Mutational analysis of a nanobody designed against a DUF1801 domain-containing protein

The target was a DUF1801 domain-containing protein from Leucobacter tardus.

Target sequence: MPPASPAMFPSDTPVADVLERATGPRRPEVDALLDLFGEITHEPPVVWAGRIIGFGDVEYRYASGHGGRIPLLAFAPGAARHTIYLVSDFSEKWPELLSRLGPHRASTACLYVTRLSALDRDVLRELLERSLAETRAAAA

Starting nanobody sequence (residues numbered sequentially): EVKLVESGGGLVQPGGSLRLSCAASGSTKPFINMGWYRQTPGKQRDLVADIWDGGDTRYGDSVKGRFTISRDNTKNTVYLQMNSLKPEDTAVYYCYGLLSLLEEYWGQGTQVTVSS

Predicted complex (target, then binder):
């Protein structure tokens, strides 16, 4: 059995310590993200990799052959922005949703959001649900 | 198609320095985490250093203060500057990349030997 993924591991770090990374108007927005991610996954928040708030904890075998554990959904609070972790190439998979979401930047697997208040919450929920479904399917 | 290729390993005397490089090909988008792990015979791979897409870094306890990780997102490349090398640093060094929570990649490894 290959070792667990070295980057992604859950920890006993208090969630509250990570929430402090968000400042100003983004701090109450992190509470909203906690509620939304919890509603979608039905899982408690756990700190992963010292900085990521993950929901769910499932076994996963990477294409490399290494086994590990991953969260089903995750985000990281930050002083300048929220980082939301989604399945690879989500912006190419769901361009119509992103066109309706509101201000953001997208990378391979990260959605960067300066202000949650500027987003369409129903569109964000749909993105999260689609990403969750793909992650559950990959982990099965 | 995504590949990680290490370079810069070799033989060096105690107290010396080496710089490892790892270039990713097959992806035009940055990895969310890149880093270095090392392995001696009979042991699991141990974290040497990694760096996240926001710039946060981690170091293994035995290398703090001696090793520095950095990355060049425009080239999808991560570097490890290793100073004040000790015989205990002798190992195969593996580049690691996490493109998403579901997609990890490993390099083939490069030998670093610290010996008189």
């Amino acid at each position: 059995m290959p070792p667990a993924s070295p980057a992604m591991f859950p920890s006993d770090t208090p969630v509250a310590d990570v929430l402090e990374r968000a400042t100003g108007p983004r701090r109450p927005e992190v509470d909203a993200l906690l509620d939304l991610f919890g509603e979608i996954t039905h899982e408690p928040p756990v700190v992963w990799a010292g900085r990521i708030i993950g929901f769910g904890d499932v076994e996963y075998r990477y294409a490399s052959g290494h086994g590990g554990r991953i969260p089903l959904l995750a985000f990281a609070p930050g002083a300048a922005r929220h980082t939301i972790y989604l399945v690879s190439d989500f912006s190419e998979k769901w361009p119509e949703l992103l066109s309706r979401l509101g201000p953001h930047r997208a990378s391979t697997a990260c959605l960067y959001v300066t202000r949650l208040s500027a987003l369409d919450r129903d569109v964000l929920r749909e993105l999260l649900e689609r990403s969750l479904a793909e992650t559950r399917a990959a982990a099965a | 198609e995504v590949k990680l290729v290490e370079s810069g390993g070799g033989l060096v005397q105690p107290g010396g320095s080496l710089r490892l490089s790892c270039a990713a090909s097959g992806s035009t988008k940055p990895f969310i985490n890149m880093g270095w792990y090392r392995q001696t015979p009979g042991k699991q791979r141990d974290l040497v250093a990694d760096i996240w897409d926001g710039g946060d870094t981690r170091y293994g306890d035995s290398v703090k203060g001696r090793f520095t990780i950095s990355r060049d997102n425009t080239k999808n490349t991560v570097y490890l500057q290793m100073n004040s090398l000790k015989p205990e640093d002798t190992a195969v060094y593996y580049c690691y990349g996490l493109l998403s929570l579901l997609e990890e990649y490993w390099g083939q490894g490069t030998q670093v030997t610290v010996s008189s």

All structures and binding effects described here were computed rather than measured and, however plausible, remain predictions.

The first variant carried W52Y in CDR2 of the binder, where the tryptophan had rested against target A7, A49, R51 and I52. Predicted affinity decreased relative to the starting design, which remained the baseline. The tyrosine stayed against target R51 and I52 and hydrogen-bonded to the A49 backbone, but lost the packing on A7 and A49. In this setting, the new bond apparently did not make up for the lost packing.

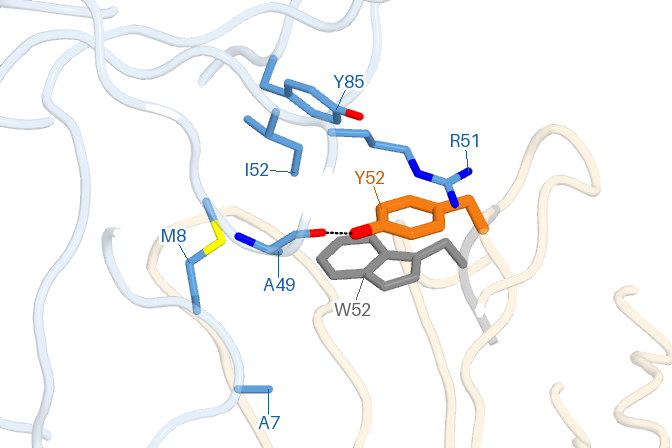
W52Y, with the old side chain in gray, the new one in orange, and target residues including A7, A49, R51 and I52 in blue. The close-ups each come from a single predicted structure, whose polar contacts are dashed; some don't hold up in repeat predictions, and the text doesn't count them.

Y96W and S100D were combined in CDR3, where Y96 had contacted target A7 and S100 had both packed against and hydrogen-bonded to target S88. The pair was computed to be unfavorable. W96 still reached target A7 and D100 kept the hydrogen bond, but the pose shifted. Binder D56 lost its salt bridge to target R51, and binder E103 its bond to target S88. Either the added bulk or the added charge could have been responsible.

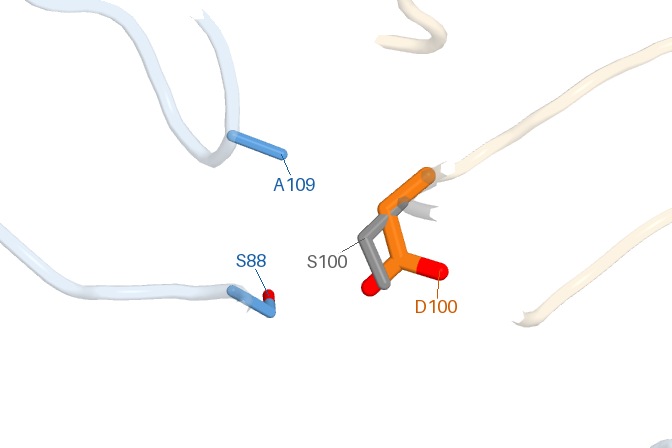
S100D beside target S88 and A109.

R58N replaced a CDR2 arginine that only grazed target P6, A7 and F9. Predicted affinity was essentially unchanged, and the mutation was not kept. The asparagine made marginal contact with target R51, suggesting that the long, charged side chain had contributed little in this baseline.

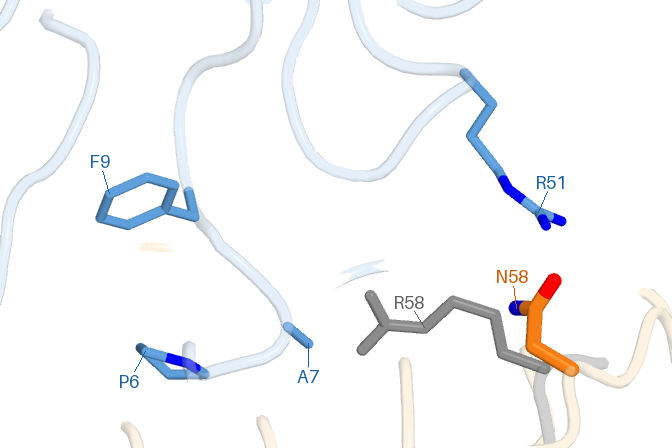
R58N with target P6, A7, F9 and R51.

The next variant paired K29N in CDR1 with L99D in CDR3. K29 had formed salt bridges with target D89 and E92, and both old residues had lain against target T108. The variant was about as good a predicted binder as the baseline, which was retained. N29 only brushed target T108, and D99 had no stable contact. The pose shifted and binder L101 and L102 repacked, which may have offset the missing salt bridges.

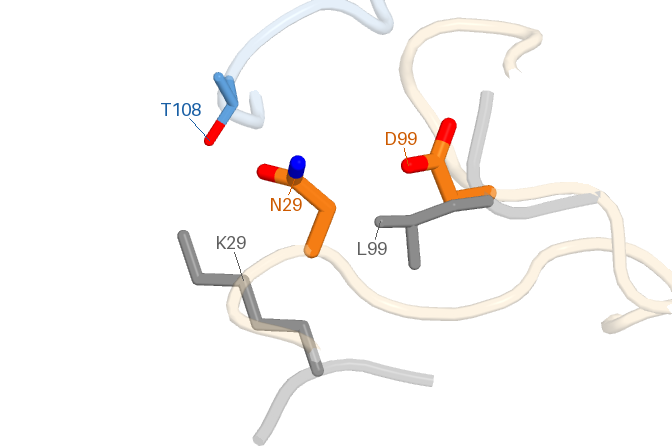
K29N and L99D near target T108, with the old binder superimposed on the new pose.

L99Q alone placed a polar amide where the leucine had met target T108. It was computed to be neutral and was not adopted. Q99 made only glancing contact with target A109, so the leucine's packing seemed dispensable.

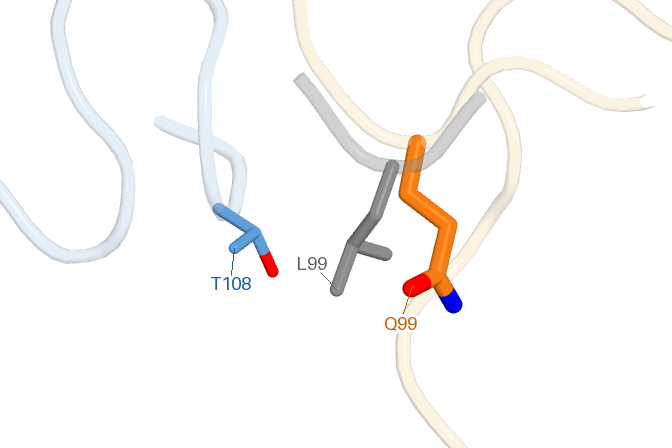
L99Q next to target T108.

N33D altered a CDR1 residue in light contact with target A7, while D56S removed the CDR2 carboxylate that paired with target R21 and R51. Together they were expected to reduce affinity. D33 found no steady partner, and S56 scarcely reached target R51. The cost could have come from the lost salt bridges or from placing a charge near the nonpolar target A7.

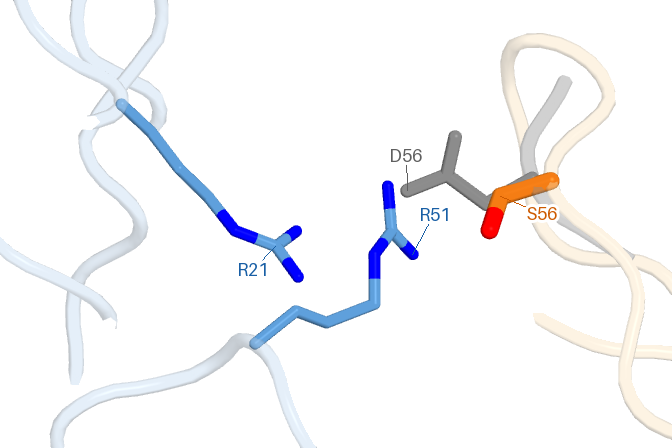
D56S with target R21 and R51.

R58L put a hydrophobic side chain in place of the arginine that skimmed target P6, A7 and F9. The result was a poorer predicted binder. Like the earlier asparagine, the leucine barely reached target R51, so the contacts did not explain the difference. This loosely engaged position may prefer a polar residue that is easily solvated.

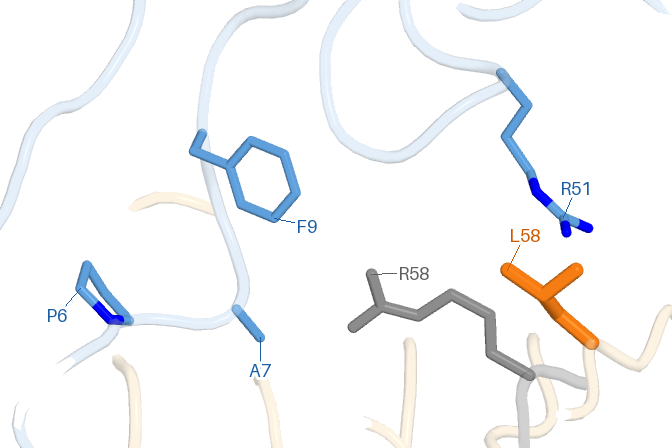
R58L with target P6, A7, F9 and R51.

Y96F and L101I were made together in CDR3. Y96 had touched target A7, and L101 had nestled among target M8, P71 and Y85. These mutations were predicted to destabilize the complex. F96 preserved its contact, whereas I101 held target M8 and P71 but no longer reached Y85. A β-branched side chain may have filled this hydrophobic pocket less well, although an effect of the missing tyrosine hydroxyl could not be excluded.

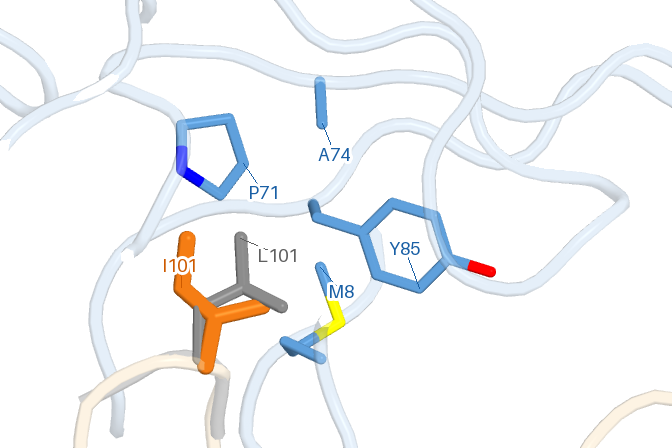
L101I among target M8, P71, A74 and Y85.

S100V removed the CDR3 hydroxyl from the residue that hydrogen-bonded to target S88. Predicted affinity decreased. In a shifted pose, the valine lay against target Y62 and A109, while binder E103 and E104 lost their bonds to target S88 and S64, respectively. A small, neutral, polar residue here probably helped to position the loop, a reading also consistent with the S100D variant.

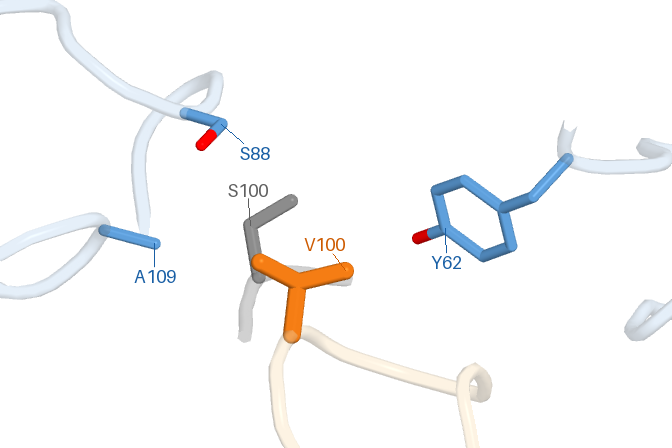
S100V with target Y62, S88 and A109.

P30A replaced a CDR1 proline that had made only faint contact with target T108. The mutation was computed to be favorable, and this variant became the baseline. The A30 backbone hydrogen-bonded to target T108 and binder N33 settled against target A7, although binder L102 lost contact with target I70. Proline lacks an amide hydrogen and restricts the backbone, so its removal plausibly freed the loop to make the new bond.

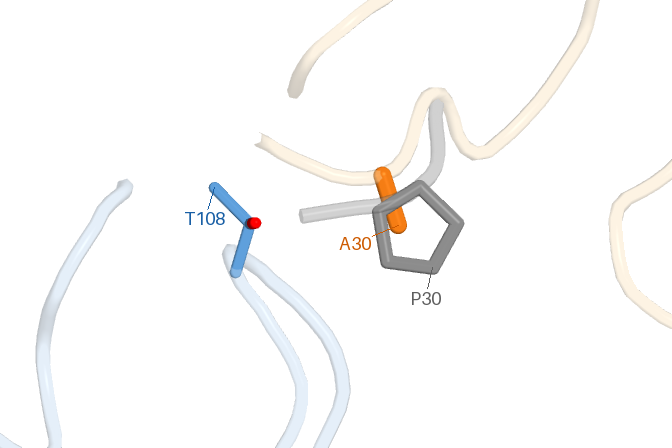
P30A beside target T108.

On this baseline, D56S was combined with L102T in CDR3. D56 had paired with target R21 and R51, while L102 had leaned on target Y60 and T135 and bonded to Y60 through its backbone. Predicted affinity hardly moved, and neither mutation was kept. S56 gave up the salt bridges, and T102 retained the interactions with target Y60 but not T135. This tolerance hinted that N33D had caused the earlier penalty, though the backgrounds differed and neither variant isolated D56S.

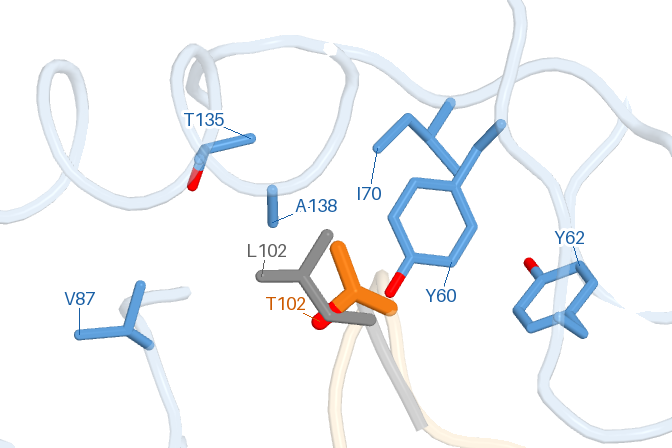
L102T with target residues including Y60, T135 and A138.

D53A in CDR2 removed a hydrogen bond to target Y112, and the accompanying L99I reshaped the side chain lying on target T108. The pair was expected to leave affinity about the same, so the baseline stood. A53 only grazed target Y112, and I99 sat loosely near target S88, T108 and A109. Neither original contact appeared essential.

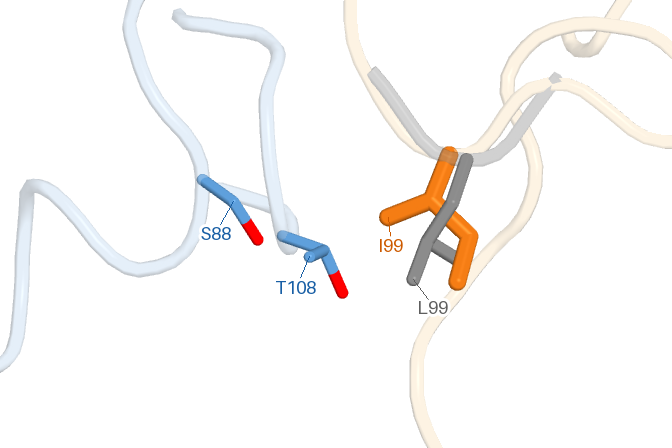
L99I near target S88 and T108.

D53A was next paired with I32F in CDR1. D53 had bonded to target Y112, and I32 had fitted against target Y85 and C110. Predicted affinity decreased sharply. F32 kept only target Y85, and A53 had no lasting contact. The bond from binder A30 to target T108 disappeared, as did the packing of binder N33 on target A7. Because D53A had been tolerated alongside L99I, the likeliest inference was that the bulky ring displaced CDR1, although I32F was not examined alone.

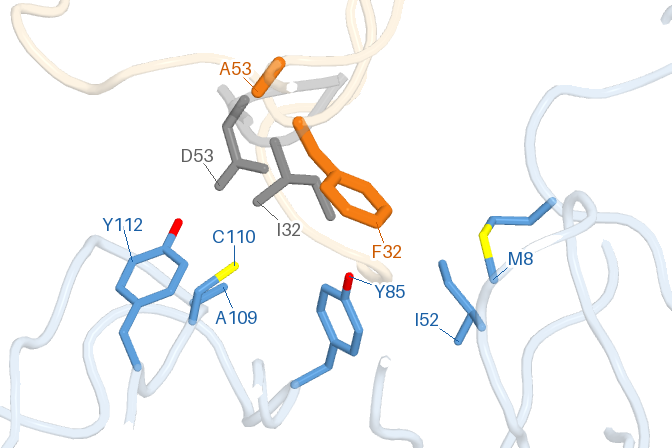
I32F and D53A with target residues including Y85, C110 and Y112.

L98M and L101F changed two CDR3 leucines. L98 had lain just within reach of target A7, M8 and Y62, while L101 had occupied the pocket of target M8, P71 and Y85 and made a backbone hydrogen bond to target Y62. The combination was predicted to stabilize the complex and joined P30A in the baseline. M98 packed against target M8, and F101 kept the leucine's packing partners while adding target I70 and A74. More complete filling of this hydrophobic region probably explained the gain, but the two contributions could not be separated.

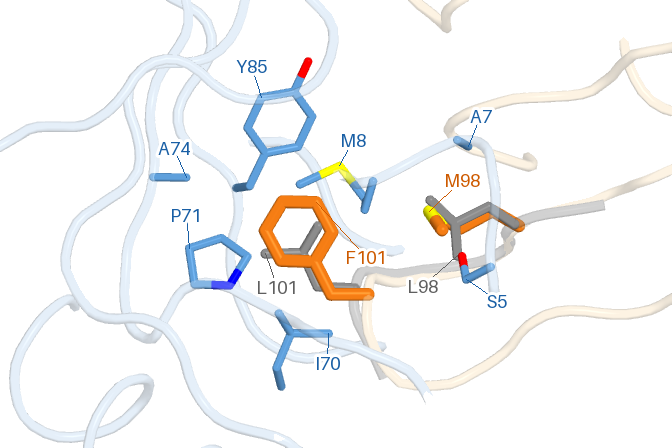
L101F and L98M among target residues including M8, I70, P71, A74 and Y85.

M98K then introduced a positive charge where the methionine had rested on target M8. This was computed to be unfavorable. The lysine only skirted target A7, M8 and Y60, and binder L102 lost its backbone bond to target Y60, which bonded to binder E104 instead. The site appeared to suit an uncharged, nonpolar chain, perhaps because an ammonium group is costly to desolvate.

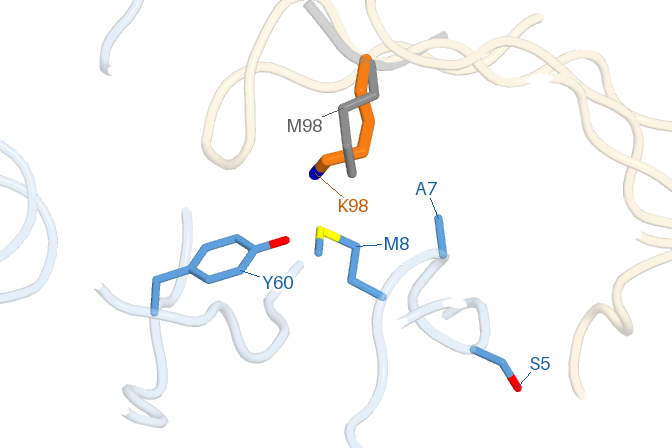
M98K with target S5, A7, M8 and Y60.

D56Y and E103R replaced two acidic binder residues. D56 had formed salt bridges with target R21 and R51, and E103 in CDR3 had hydrogen-bonded to target S88. The variant was a poorer predicted binder. Y56 lay against target R51 without the charge pairing, while R103 kept the bond to target S88 and gained a salt bridge with D89. Binder L102 again lost its backbone bond to target Y60, and the losses together may have outweighed the new ion pair.

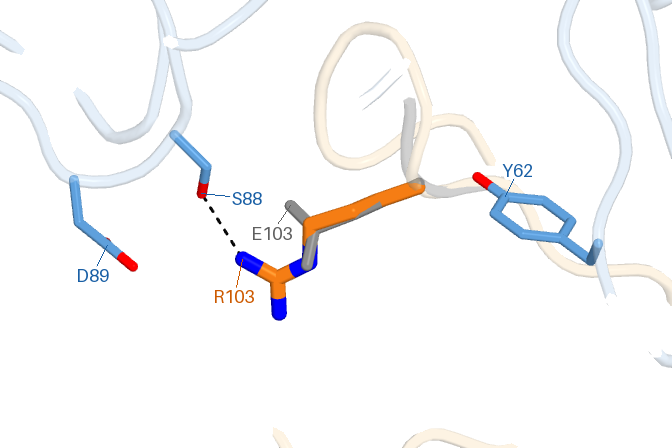
E103R with target Y62, S88 and D89.

F101W enlarged the ring held by target M8, I70, P71, A74 and Y85, while E104M replaced a CDR3 glutamate that bonded to target S5 and contacted Y62. No appreciable change in affinity was predicted, and the baseline was retained. W101 reached target W48 and I52 and made a backbone bond to Y62, but lost A74. M104 kept only target Y62. The pocket seemed able to accept a larger aromatic group, though a gain at one position could have masked a loss at the other.

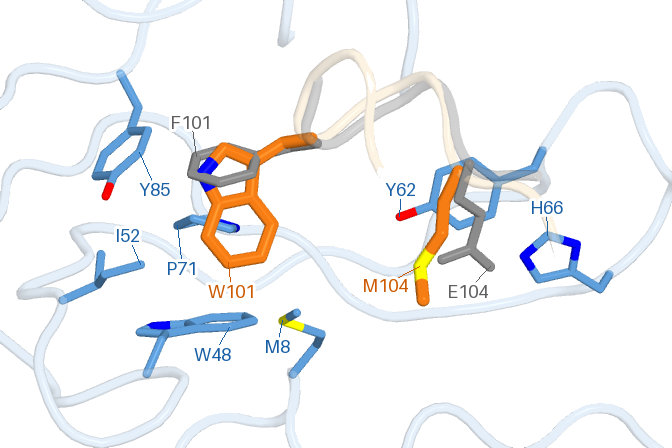
F101W and E104M with target residues including M8, W48, I52, Y62, P71 and Y85.

W52Y was combined with D56N in CDR2. W52 had lain against target A49, R51 and I52, and D56 had paired with target R21 and R51. These mutations were expected to enhance affinity and were carried forward. Y52 packed against target A7 and A49 and bonded to the A7 backbone, while N56 held target R51 by a hydrogen bond and packing. Binder framework residues Y37 and Q44 gained bonds to the target backbone at S5 and P2, respectively. Since W52Y alone had been unfavorable in the starting design, its effect probably depended on D56N or the mutations already adopted, unless D56N simply outweighed it.

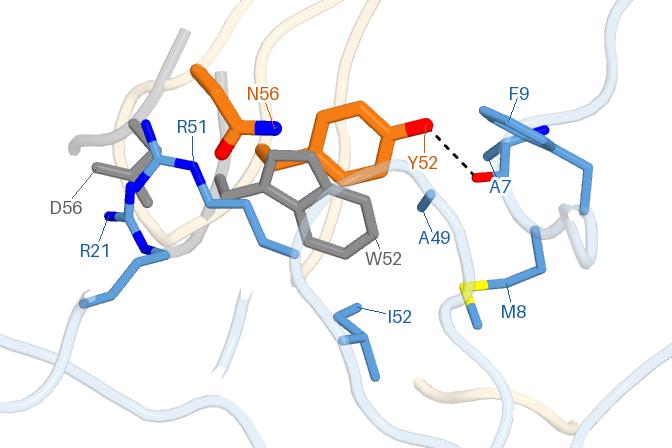
W52Y and D56N with target residues including A7, R21, A49, R51 and I52.

This last variant was the best overall. It carried P30A, W52Y, D56N, L98M and L101F, had a confidently modelled interface, and was a far better predicted binder than the starting design.

Final nanobody sequence: EVKLVESGGGLVQPGGSLRLSCAASGSTKAFINMGWYRQTPGKQRDLVADIYDGGNTRYGDSVKGRFTISRDNTKNTVYLQMNSLKPEDTAVYYCYGMLSFLEEYWGQGTQVTVSS

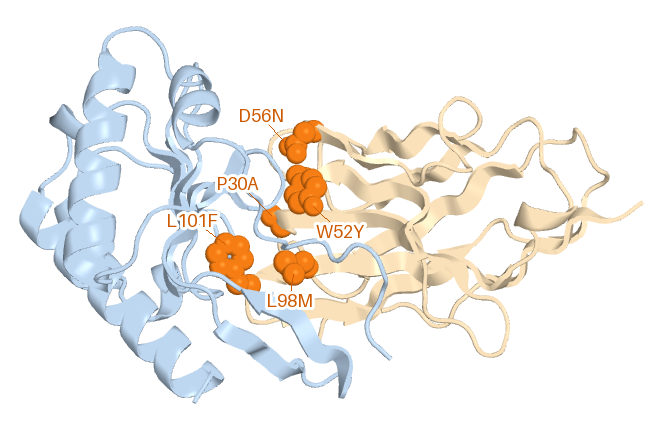
The final complex, with the target in pale blue, the binder in pale orange and the side chains that differ from the start as orange spheres.

Overall, the predictions favored a binder whose CDR3 filled the hydrophobic region around target M8, I70, P71, A74 and Y85, with an aromatic residue at position 101 together with methionine at 98. They also favored serine at binder position 100 beside target S88, and a backbone bond from position 102 to target Y60. In CDR1, the preferred arrangement was alanine at 30, bonded through its backbone to target T108, and a compact aliphatic residue at 32 against target Y85. In CDR2, tyrosine at 52 and asparagine at 56 were favored as a pair facing target A7, A49 and R51, while the framework held the target's N-terminal segment. Binder positions 29, 53 and 99 and the side chain at 102 appeared more permissive.

The predictions argued against proline at binder position 30, leucine at 58, lysine at 98 and valine at 100. Less certainly, because the evidence came from paired mutations, they also disfavored a bulky ring at 32, an acidic residue at 33 or 100, and β-branching at 101. Nonpolar fit and backbone hydrogen bonds were generally better guides to predicted affinity than salt bridges, which could be lost without a net penalty or gained without a net benefit.